Residue replacements in a minibinder against a cyanobacterial hemerythrin family protein

The target was a hemerythrin family protein from Cyanophyceae.

Target sequence: MTIAVWRDEYHTGHPEIDQQHQQLFQLVNQIHHLTQSEQPDHAAIYSQLNEFASCAITHFDLEEALMAQHGYPNFAVHCQTHRALVNKVQTLLTKFDQTAETQVAVVTEVLADWMVHHIRGEDRQMIRFFQASNAVEISGSLISTGIERIAELSQA

Starting binder sequence: SKKKKKKKEFKFKIIKEMLKLFKKFKKLFKEIMEENGKFDEDEEEAFEKMKHKMLMAMLDFILA

Co-folded model of the target and the binder:
Amino acid sequence: MTIAVWRDEYHTGHPEIDQQHQQLFQLVNQIHHLTQSEQPDHAAIYSQLNEFASCAITHFDLEEALMAQHGYPNFAVHCQTHRALVNKVQTLLTKFDQTAETQVAVVTEVLADWMVHHIRGEDRQMIRFFQASNAVEISGSLISTGIERIAELSQA
Amino acid sequence: SKKKKKKKEFKFKIIKEMLKLFKKFKKLFKEIMEENGKFDEDEEEAFEKMKHKMLMAMLDFILA
């Protein structure tokens, strides 16, 4: 069963971010599916959890680089959210030998919902800032040339 | 130990029930908003952040 269902409204408009979000959805669904087998393959589940953590880190690194590039005011808070999630997945991996597949199944259910609400909340706020920053920069560039000239002349 | 196994089973039962209630809460709240008006963009984003923080707390509980 697919527990992380991709919807068009989750698109941010950044092709790389959107592709990485969809990849993470696919990994969560694959992990959950593996936990539902009559004889779950523990090694396969562990391998896919590691792949999820790796893809999440790569994806968060991209978002953090973009936030730094745009001077996003909530950079620190958003990065803390990213580190907190990665730390939780890494904790699960560290304790994996002591973790039942039913625990992993519940974690993937929570992760699926977490991704939706992170995308719709913090990521959407981030994207809106990038779009507003670009619009102001474009307006600022065209108007700044004229306004700076006018301001320089009128201060006399 | 048998005590630790029973405690783990109890925790997972609690979390599964919390997830069910969380889904029902989201559905009910969406219905209320549709009948009474929409959040503005800032309110919508704050509400999504609240839901995602609740899920982070659930992860903390599962992994503790």
């Amino acid at each position: 069963m697919t527990i992380a269902v991709w919807r068009d409204e989750y698109h941010t408009g950044h092709p790389e971010i959107d592709q990485q979000h969809q990849q993470l959805f696919q990994l969560v669904n694959q992990i959950h599916h593996l936990t539902q087998s009559e004889q779950p393959d523990h090694a396969a589940i562990y391998s896919q959890l590691n792949e999820f953590a790796s893809c999440a880190i790569t994806h968060f690194d991209l978002e953090e680089a973009l936030m730094a590039q745009h001077g996003y005011p909530n950079f620190a808070v958003h990065c803390q959210t990213h580190r907190a999630l990665v730390n939780k997945v890494q904790t699960l991996l560290t304790k994996f030998d002591q973790t039942a597949e039913t625990q992993v199944a519940v974690v993937t259910e929570v992760l699926a919902d977490w991704m939706v609400h992170h995308i719709r909340g913090e990521d959407r706020q981030m994207i809106r800032f990038f779009q507003a920053s670009n619009a102001v920069e474009i307006s600022g560039s065209l108007i700044s040339t004229g306004i700076e000239r006018i301001a320089e002349l009128s201060q006399a | 130990s048998k005590k630790k196994k029973k405690k783990k089973e109890f925790k997972f039962k609690i979390i599964k029930e919390m997830l069910k209630l969380f889904k029902k809460f989201k559905k009910l709240f969406k219905e209320i908003m549709e009948e009474n008006g929409k959040f503005d963009e800032d309110e919508e984003e704050a509400f999504e952040k609240m839901k995602h923080k609740m899920l982070m707390a659930m992860l903390d509980f599962i992994l503790a």

All structures and binding outcomes here were predicted, with no experimental measurement behind them.

1. The first round made the binder replacements L19R and L55I and scored level with the starting design, which remained the reference, the best design so far. Arg19 traded leucine's contact with target Val110 for salt bridges to target Glu109 and Asp113, while binder Lys26 lost its own bridge to Asp113. Ile55 stayed against target Trp114 but left Val110 and Asp113 for His117. Gains and losses may have cancelled.

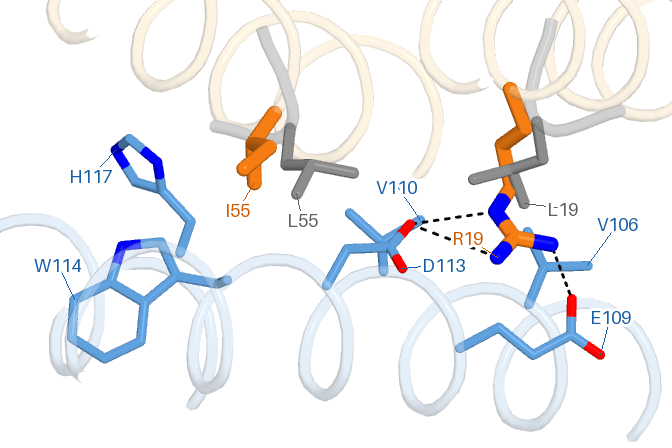
L19R and L55I near target Val110, Asp113 and Trp114, with old side chains gray, new ones orange and target residues blue. These views use one predicted model apiece and draw its polar contacts as dashes; only those that persist from model to model count as bonds in the text.

2. With E44M, L59M and D60K, predicted affinity decreased. Met59 kept leucine's neighbors, and position 44 had hardly reached the target. Asp60, however, had formed a salt bridge with target Lys88, and Lys60 made no lasting contact. The binder also shifted, plausibly because attraction had turned to repulsion.

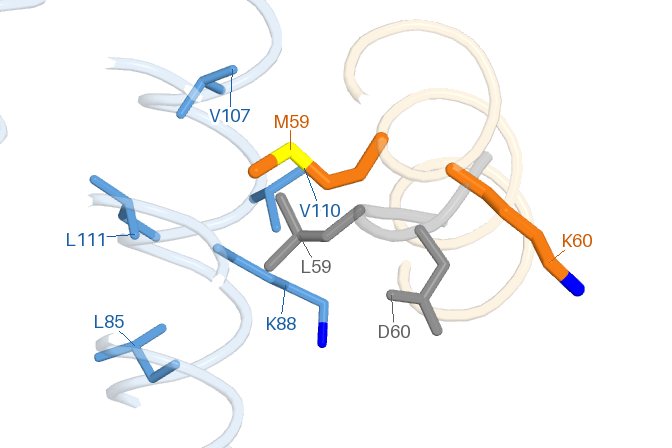
L59M and D60K beside target Lys88, Val107 and Val110.

3. E41F, E48Q and L63T gave a poorer predicted binder. Phe41 lost touch with target Arg128, and Gln48 gave up glutamate's salt bridge to target Arg120 and hydrogen bond to His117. The smaller Thr63 retained target Leu92 and Lys95 but not Lys88. Any of these losses along the second helix could have mattered.

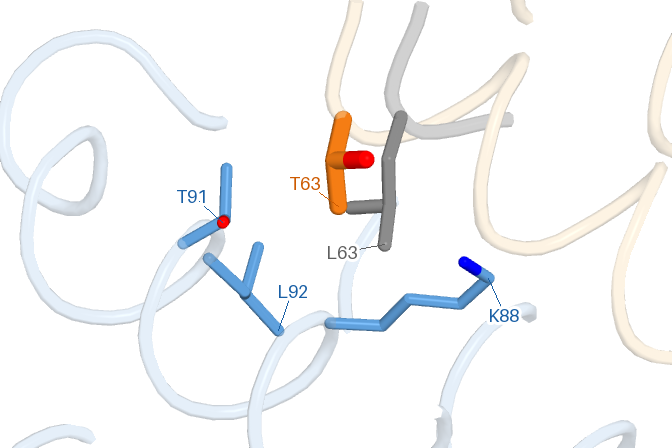
L63T among target Lys88, Thr91 and Leu92.

4. E48N with H52Q was predicted to boost binding, and this design became the reference. Asn48 kept the hydrogen bond to target His117 without the Arg120 salt bridge. Gln52, like histidine, lay against target Trp114 and His117, but added hydrogen bonds to His118 and Glu122. Its flexible amide may have suited this polar patch, though neither replacement was tested alone.

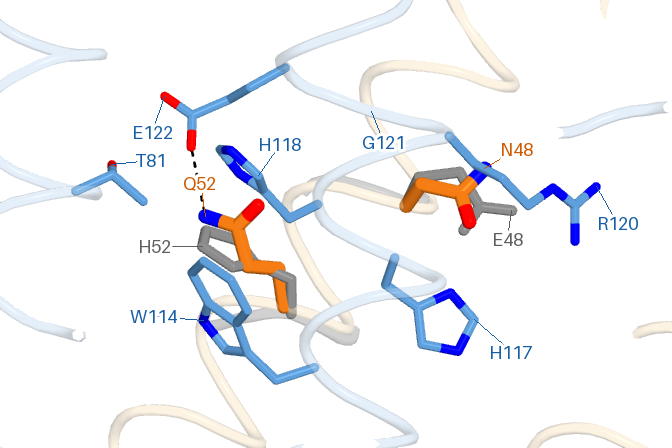
E48N and H52Q with target Trp114, His117, His118, Arg120 and Glu122.

5. K26A, N36S and N48H scored below the reference. His48 reproduced asparagine's contacts, and position 36 remained off the interface. Shortening Lys26 to alanine removed a salt bridge to target Asp113 and a hydrogen bond to His117, the likeliest cost.

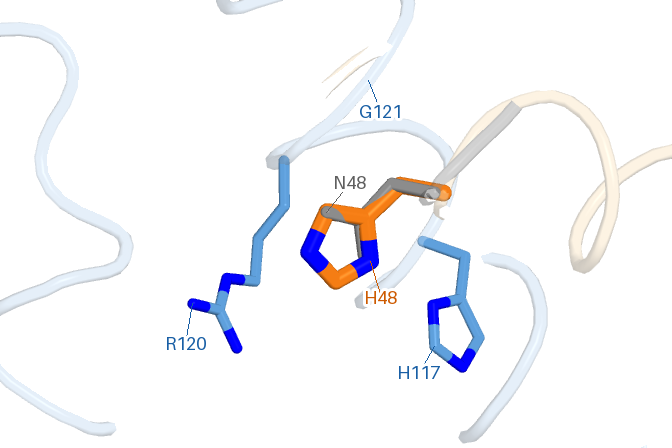
N48H next to target His117, Arg120 and Gly121.

6. The design carrying K16M and K51P was expected to be a weaker binder. Met16 could not keep lysine's salt bridge to target Glu109, and binder Lys8, Phe12 and Leu19 also lost contacts. Pro51 still met target His117, but proline lacks a backbone amide hydrogen and may have distorted the second helix.

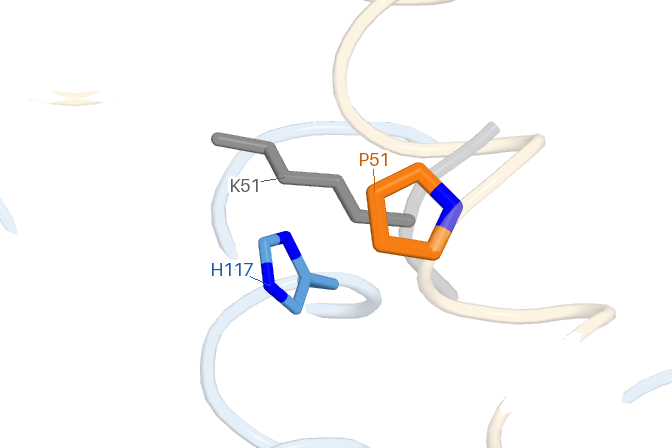
K51P beside target His117.

7. After L59T and I62L, predicted affinity decreased sharply. Leu59 had rested against target Lys88 and Val110, and Ile62 against target Val107. The variant could not be placed reliably, so its contacts were unknown. A small polar threonine may have been a poor fit for that largely nonpolar site.

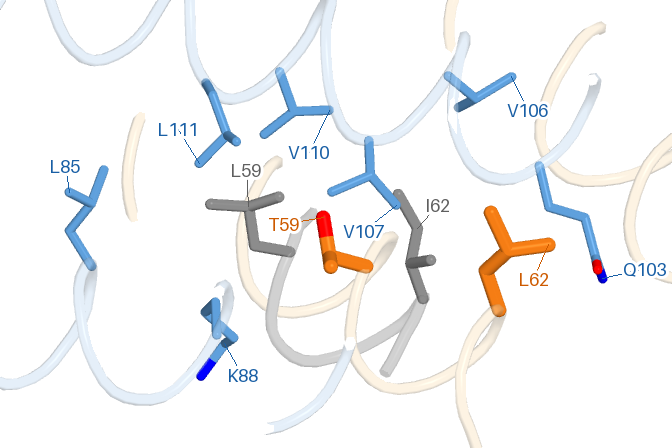
L59T and I62L with target Lys88, Val107 and Val110.

8. K4R, K8Q and M56F left predicted affinity about unchanged and were not kept. Arg4 reached target Gln98, whereas Gln8 lost lysine's hydrogen bond to that residue's backbone. Phe56 occupied methionine's place against target Ala84, Leu85, Lys88 and Trp114 and also touched Thr81, suggesting room for an aromatic ring.

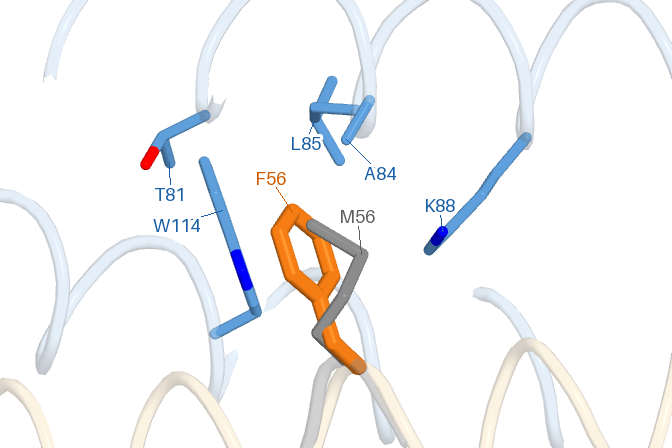
M56F among target Thr81, Ala84, Leu85, Lys88 and Trp114.

9. K8Q, F12R and I62L scored above the reference and were carried forward. This time Gln8 hydrogen-bonded to the backbones of target Gln98 and Ala100. Arg12 kept phenylalanine's contact with target Val106 and exchanged Gln103 for Thr102. Leu62 retained target Val107, adding Val106 and a backbone hydrogen bond to Gln103. The credit could not be divided, but tolerance of I62L here pointed toward L59T as the problem in round 7.

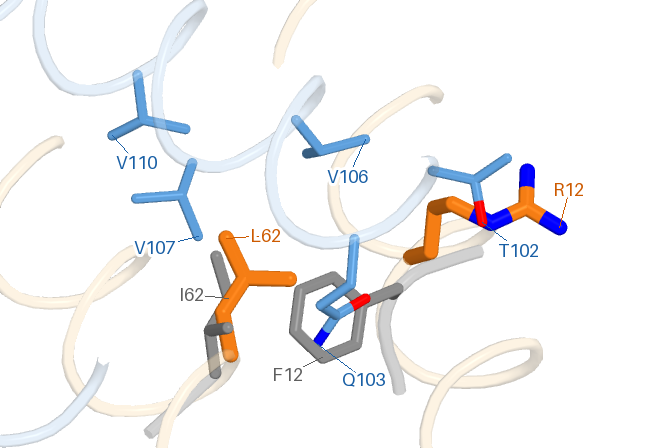
F12R and I62L near target Thr102, Gln103, Val106 and Val107.

10. K51L, L59H, D60W and L63I produced a far poorer predicted binder, with no dependable model of the complex. In the reference, Leu59 sat among target Val107, Val110 and Leu111, while Asp60 paired with target Lys88. Burying a polar histidine and removing that charge pair were plausible causes, inseparable from the other replacements.

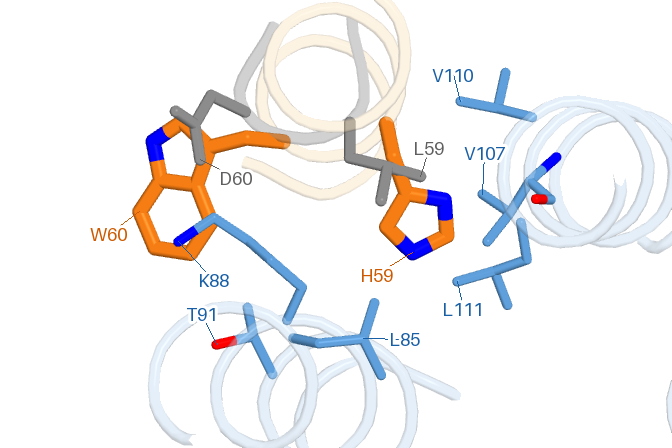
L59H and D60W, overlaid on the earlier design's pose, with target Lys88, Val107, Val110 and Leu111.

11. E41Q and Q52T were predicted to diminish binding greatly. Neutral Gln41 lost the salt bridge to target Arg128. Thr52 hydrogen-bonded to target His117 but lacked glutamine's contacts with Trp114, His118 and Glu122, perhaps for want of reach. Binder Lys26 and Asp42 lost salt bridges too.

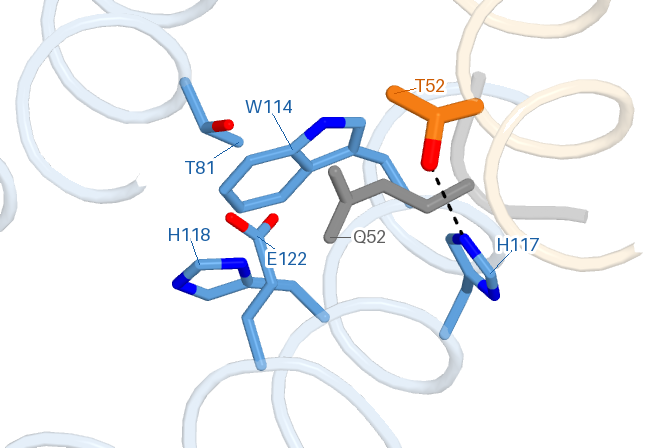
Q52T with target Trp114, His117, His118 and Glu122.

12. The round with I15M and A64W scored below the reference. Met15 touched target Val106 as isoleucine had, and the terminal Trp64 only grazed target Lys95, like alanine. The contacts offered no clear explanation.

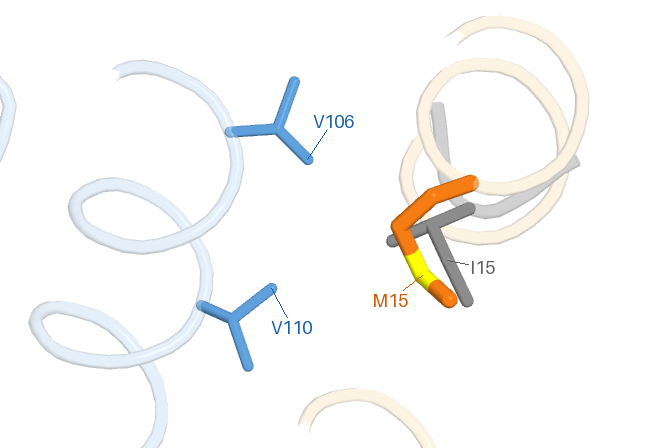
I15M beside target Val106 and Val110.

13. K4D, R12F and I15V gave a comparable predicted binder, and the reference stood. Phe12 left target Thr102 to cover Gln103, Val106 and Val107. That may have offset the smaller Val15's looser contact with target Val106 and the loss of binder Gln8's hydrogen bonds. Position 4 had no lasting partner either way.

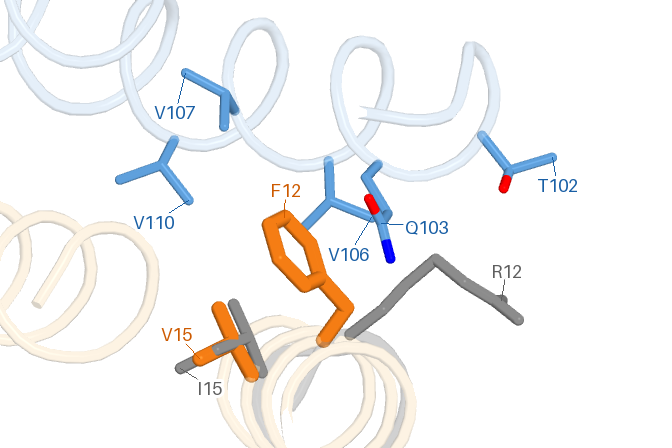
R12F and I15V near target Thr102, Gln103, Val106 and Val107.

14. With I15T and L55S, the design was expected to be a weaker binder. Thr15 only brushed target Val106. Leu55 had spanned target Val110, Asp113 and Trp114, of which serine kept just Trp114, and binder Gln8 again lost its bonds. Small hydroxyl side chains probably covered this hydrophobic surface less well.

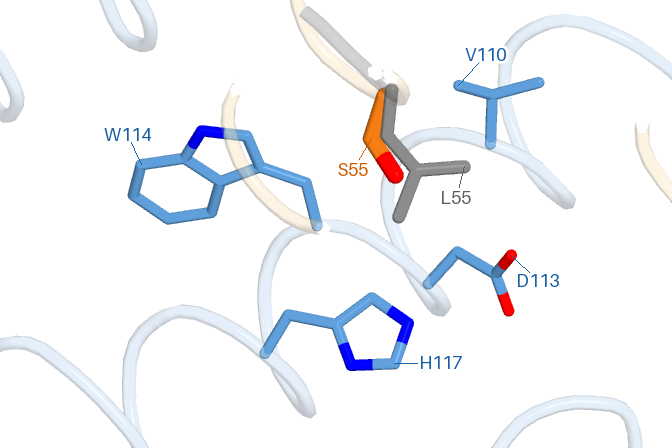
L55S with target Val110, Asp113, Trp114 and His117.

15. K16R and N48P scored far below the reference. Arg16 preserved the salt bridge to target Glu109 but left Val106. Pro48 made a backbone hydrogen bond with target His117, without asparagine's close fit against His117 and Arg120. As in round 6, proline may have disturbed the second helix; even the binder's distant Gln8 lost its contacts.

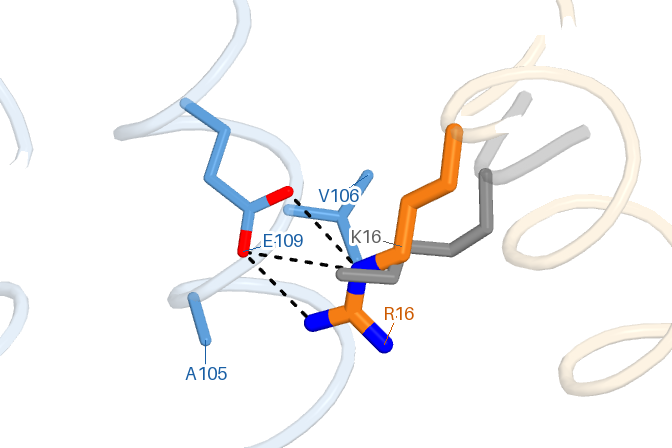
K16R beside target Ala105, Val106 and Glu109.

16. Predicted affinity increased with K23R, K30D, N36S and M56F, which all entered the reference. Where neither lysine had engaged the target, Arg23 formed a salt bridge with target Asp113 and Asp30 with target Arg120, although binder Lys26 gave up its bonds to Asp113 and His117. Phe56 kept methionine's neighbors, and Ser36 had no target partner. Since M56F had been part of a neutral round, the new charge pairs seemed the likelier contributors.

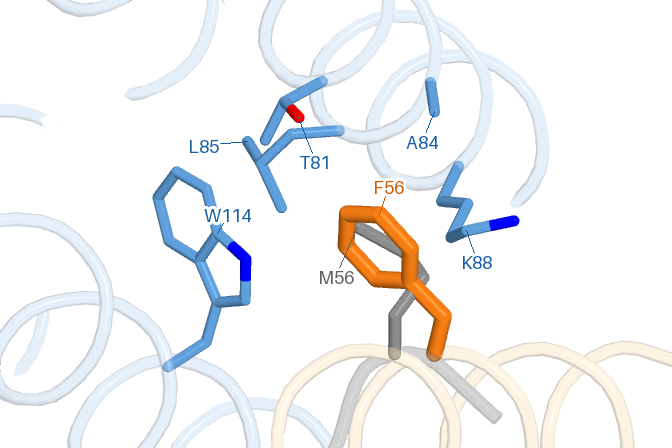
M56F against target Ala84, Leu85, Lys88 and Trp114.

17. K4R and K51M scored about the same as the reference and were not retained. Arg4 turned a glancing contact with target Gln98 into a hydrogen bond to its backbone. Met51 lay against target His117 as lysine had, suggesting that this contact did not need a charge.

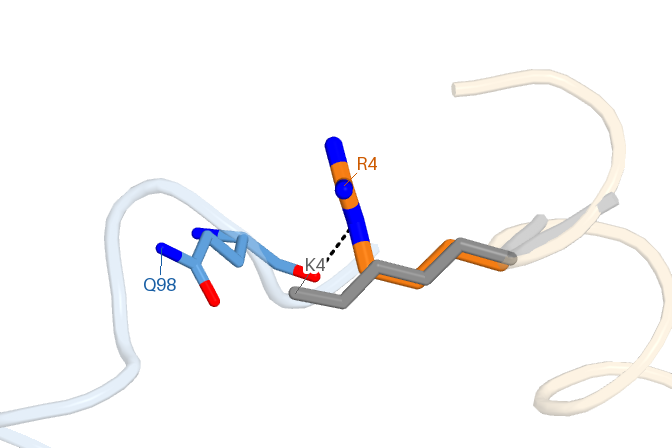
K4R next to target Gln98.

18. K4R, K5E and I15V were predicted to leave binding much as it was, so the reference held. Arg4 again bonded to the backbone of target Gln98, Glu5 stayed off the interface, and Val15 maintained contact with target Val106. New hydrogen bonds from binder Arg12 to target Thr102 and Gln103 brought no evident net benefit.

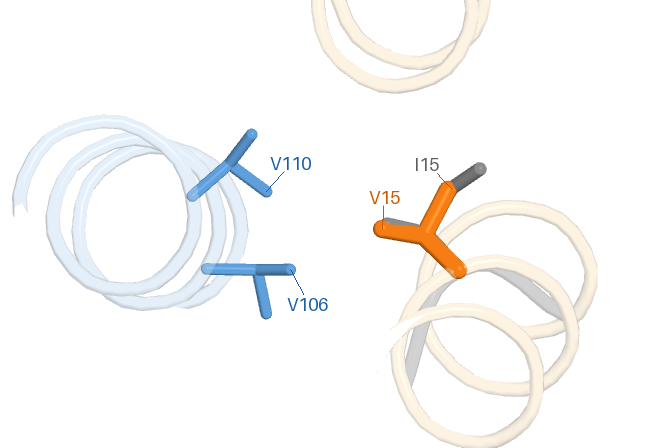
I15V near target Val106 and Val110.

19. K16H, L55I and F56V yielded what was expected to be a much weaker binder. His16 lost target Val106 and the Glu109 salt bridge, and Ile55 lost target Val110 and His117. Val56 only skimmed target Lys88, vacating the ring's site against Ala84, Leu85 and Trp114. L55I had been tolerated alongside L19R in round 1, casting more suspicion on the other two replacements.

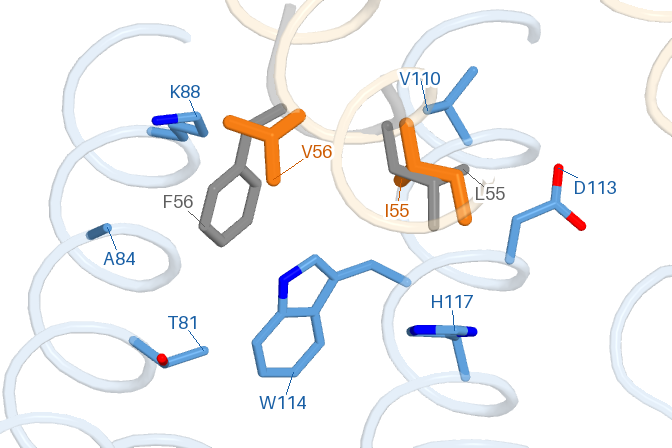
L55I and F56V with target Ala84, Lys88, Val110, Trp114 and His117.

The best design came from round 16 and scored far above the start. It carried K8Q, F12R, K23R, K30D, N36S, E48N, H52Q, M56F and I62L.

Final binder sequence: SKKKKKKQEFKRKIIKEMLKLFRKFKKLFDEIMEESGKFDEDEEEAFNKMKQKMLFAMLDFLLA

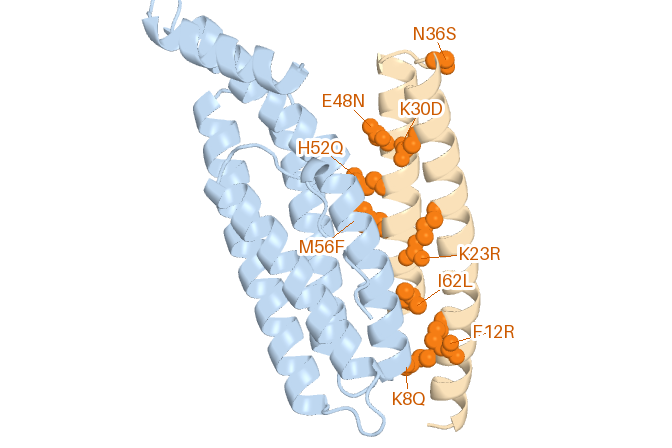
The whole final complex, with the target pale blue, the binder pale orange and side chains that differ from the start as orange spheres.

The predictions favored a binder with sizeable hydrophobic side chains on its second helix: Leu55, Phe56 or Met56, Leu59, Leu62 and Leu63, covering target Leu85, Leu92, Val106, Val107, Val110 and Trp114. From the first helix, Leu19 and isoleucine or valine at 15 extended that surface.

Around this core, they favored complementary charges, pairing binder Lys16, Arg23, Asp30 and Asp60 with target Glu109, Asp113, Arg120 and Lys88, respectively. Amides fared well at binder positions 8, 48 and 52. In the final model, Gln8 bonded to the target's loop backbone and Gln52 to target Thr81, although Asn48 was no longer among the steady contacts.

Because replacements always came in groups, the cautions remained inferences. The predictions disfavored proline in the second helix, polar residues at binder positions 55 and 59, short side chains at 52 and 56, and losing the salt bridges to target Lys88, Glu109 or Asp113 without a substitute.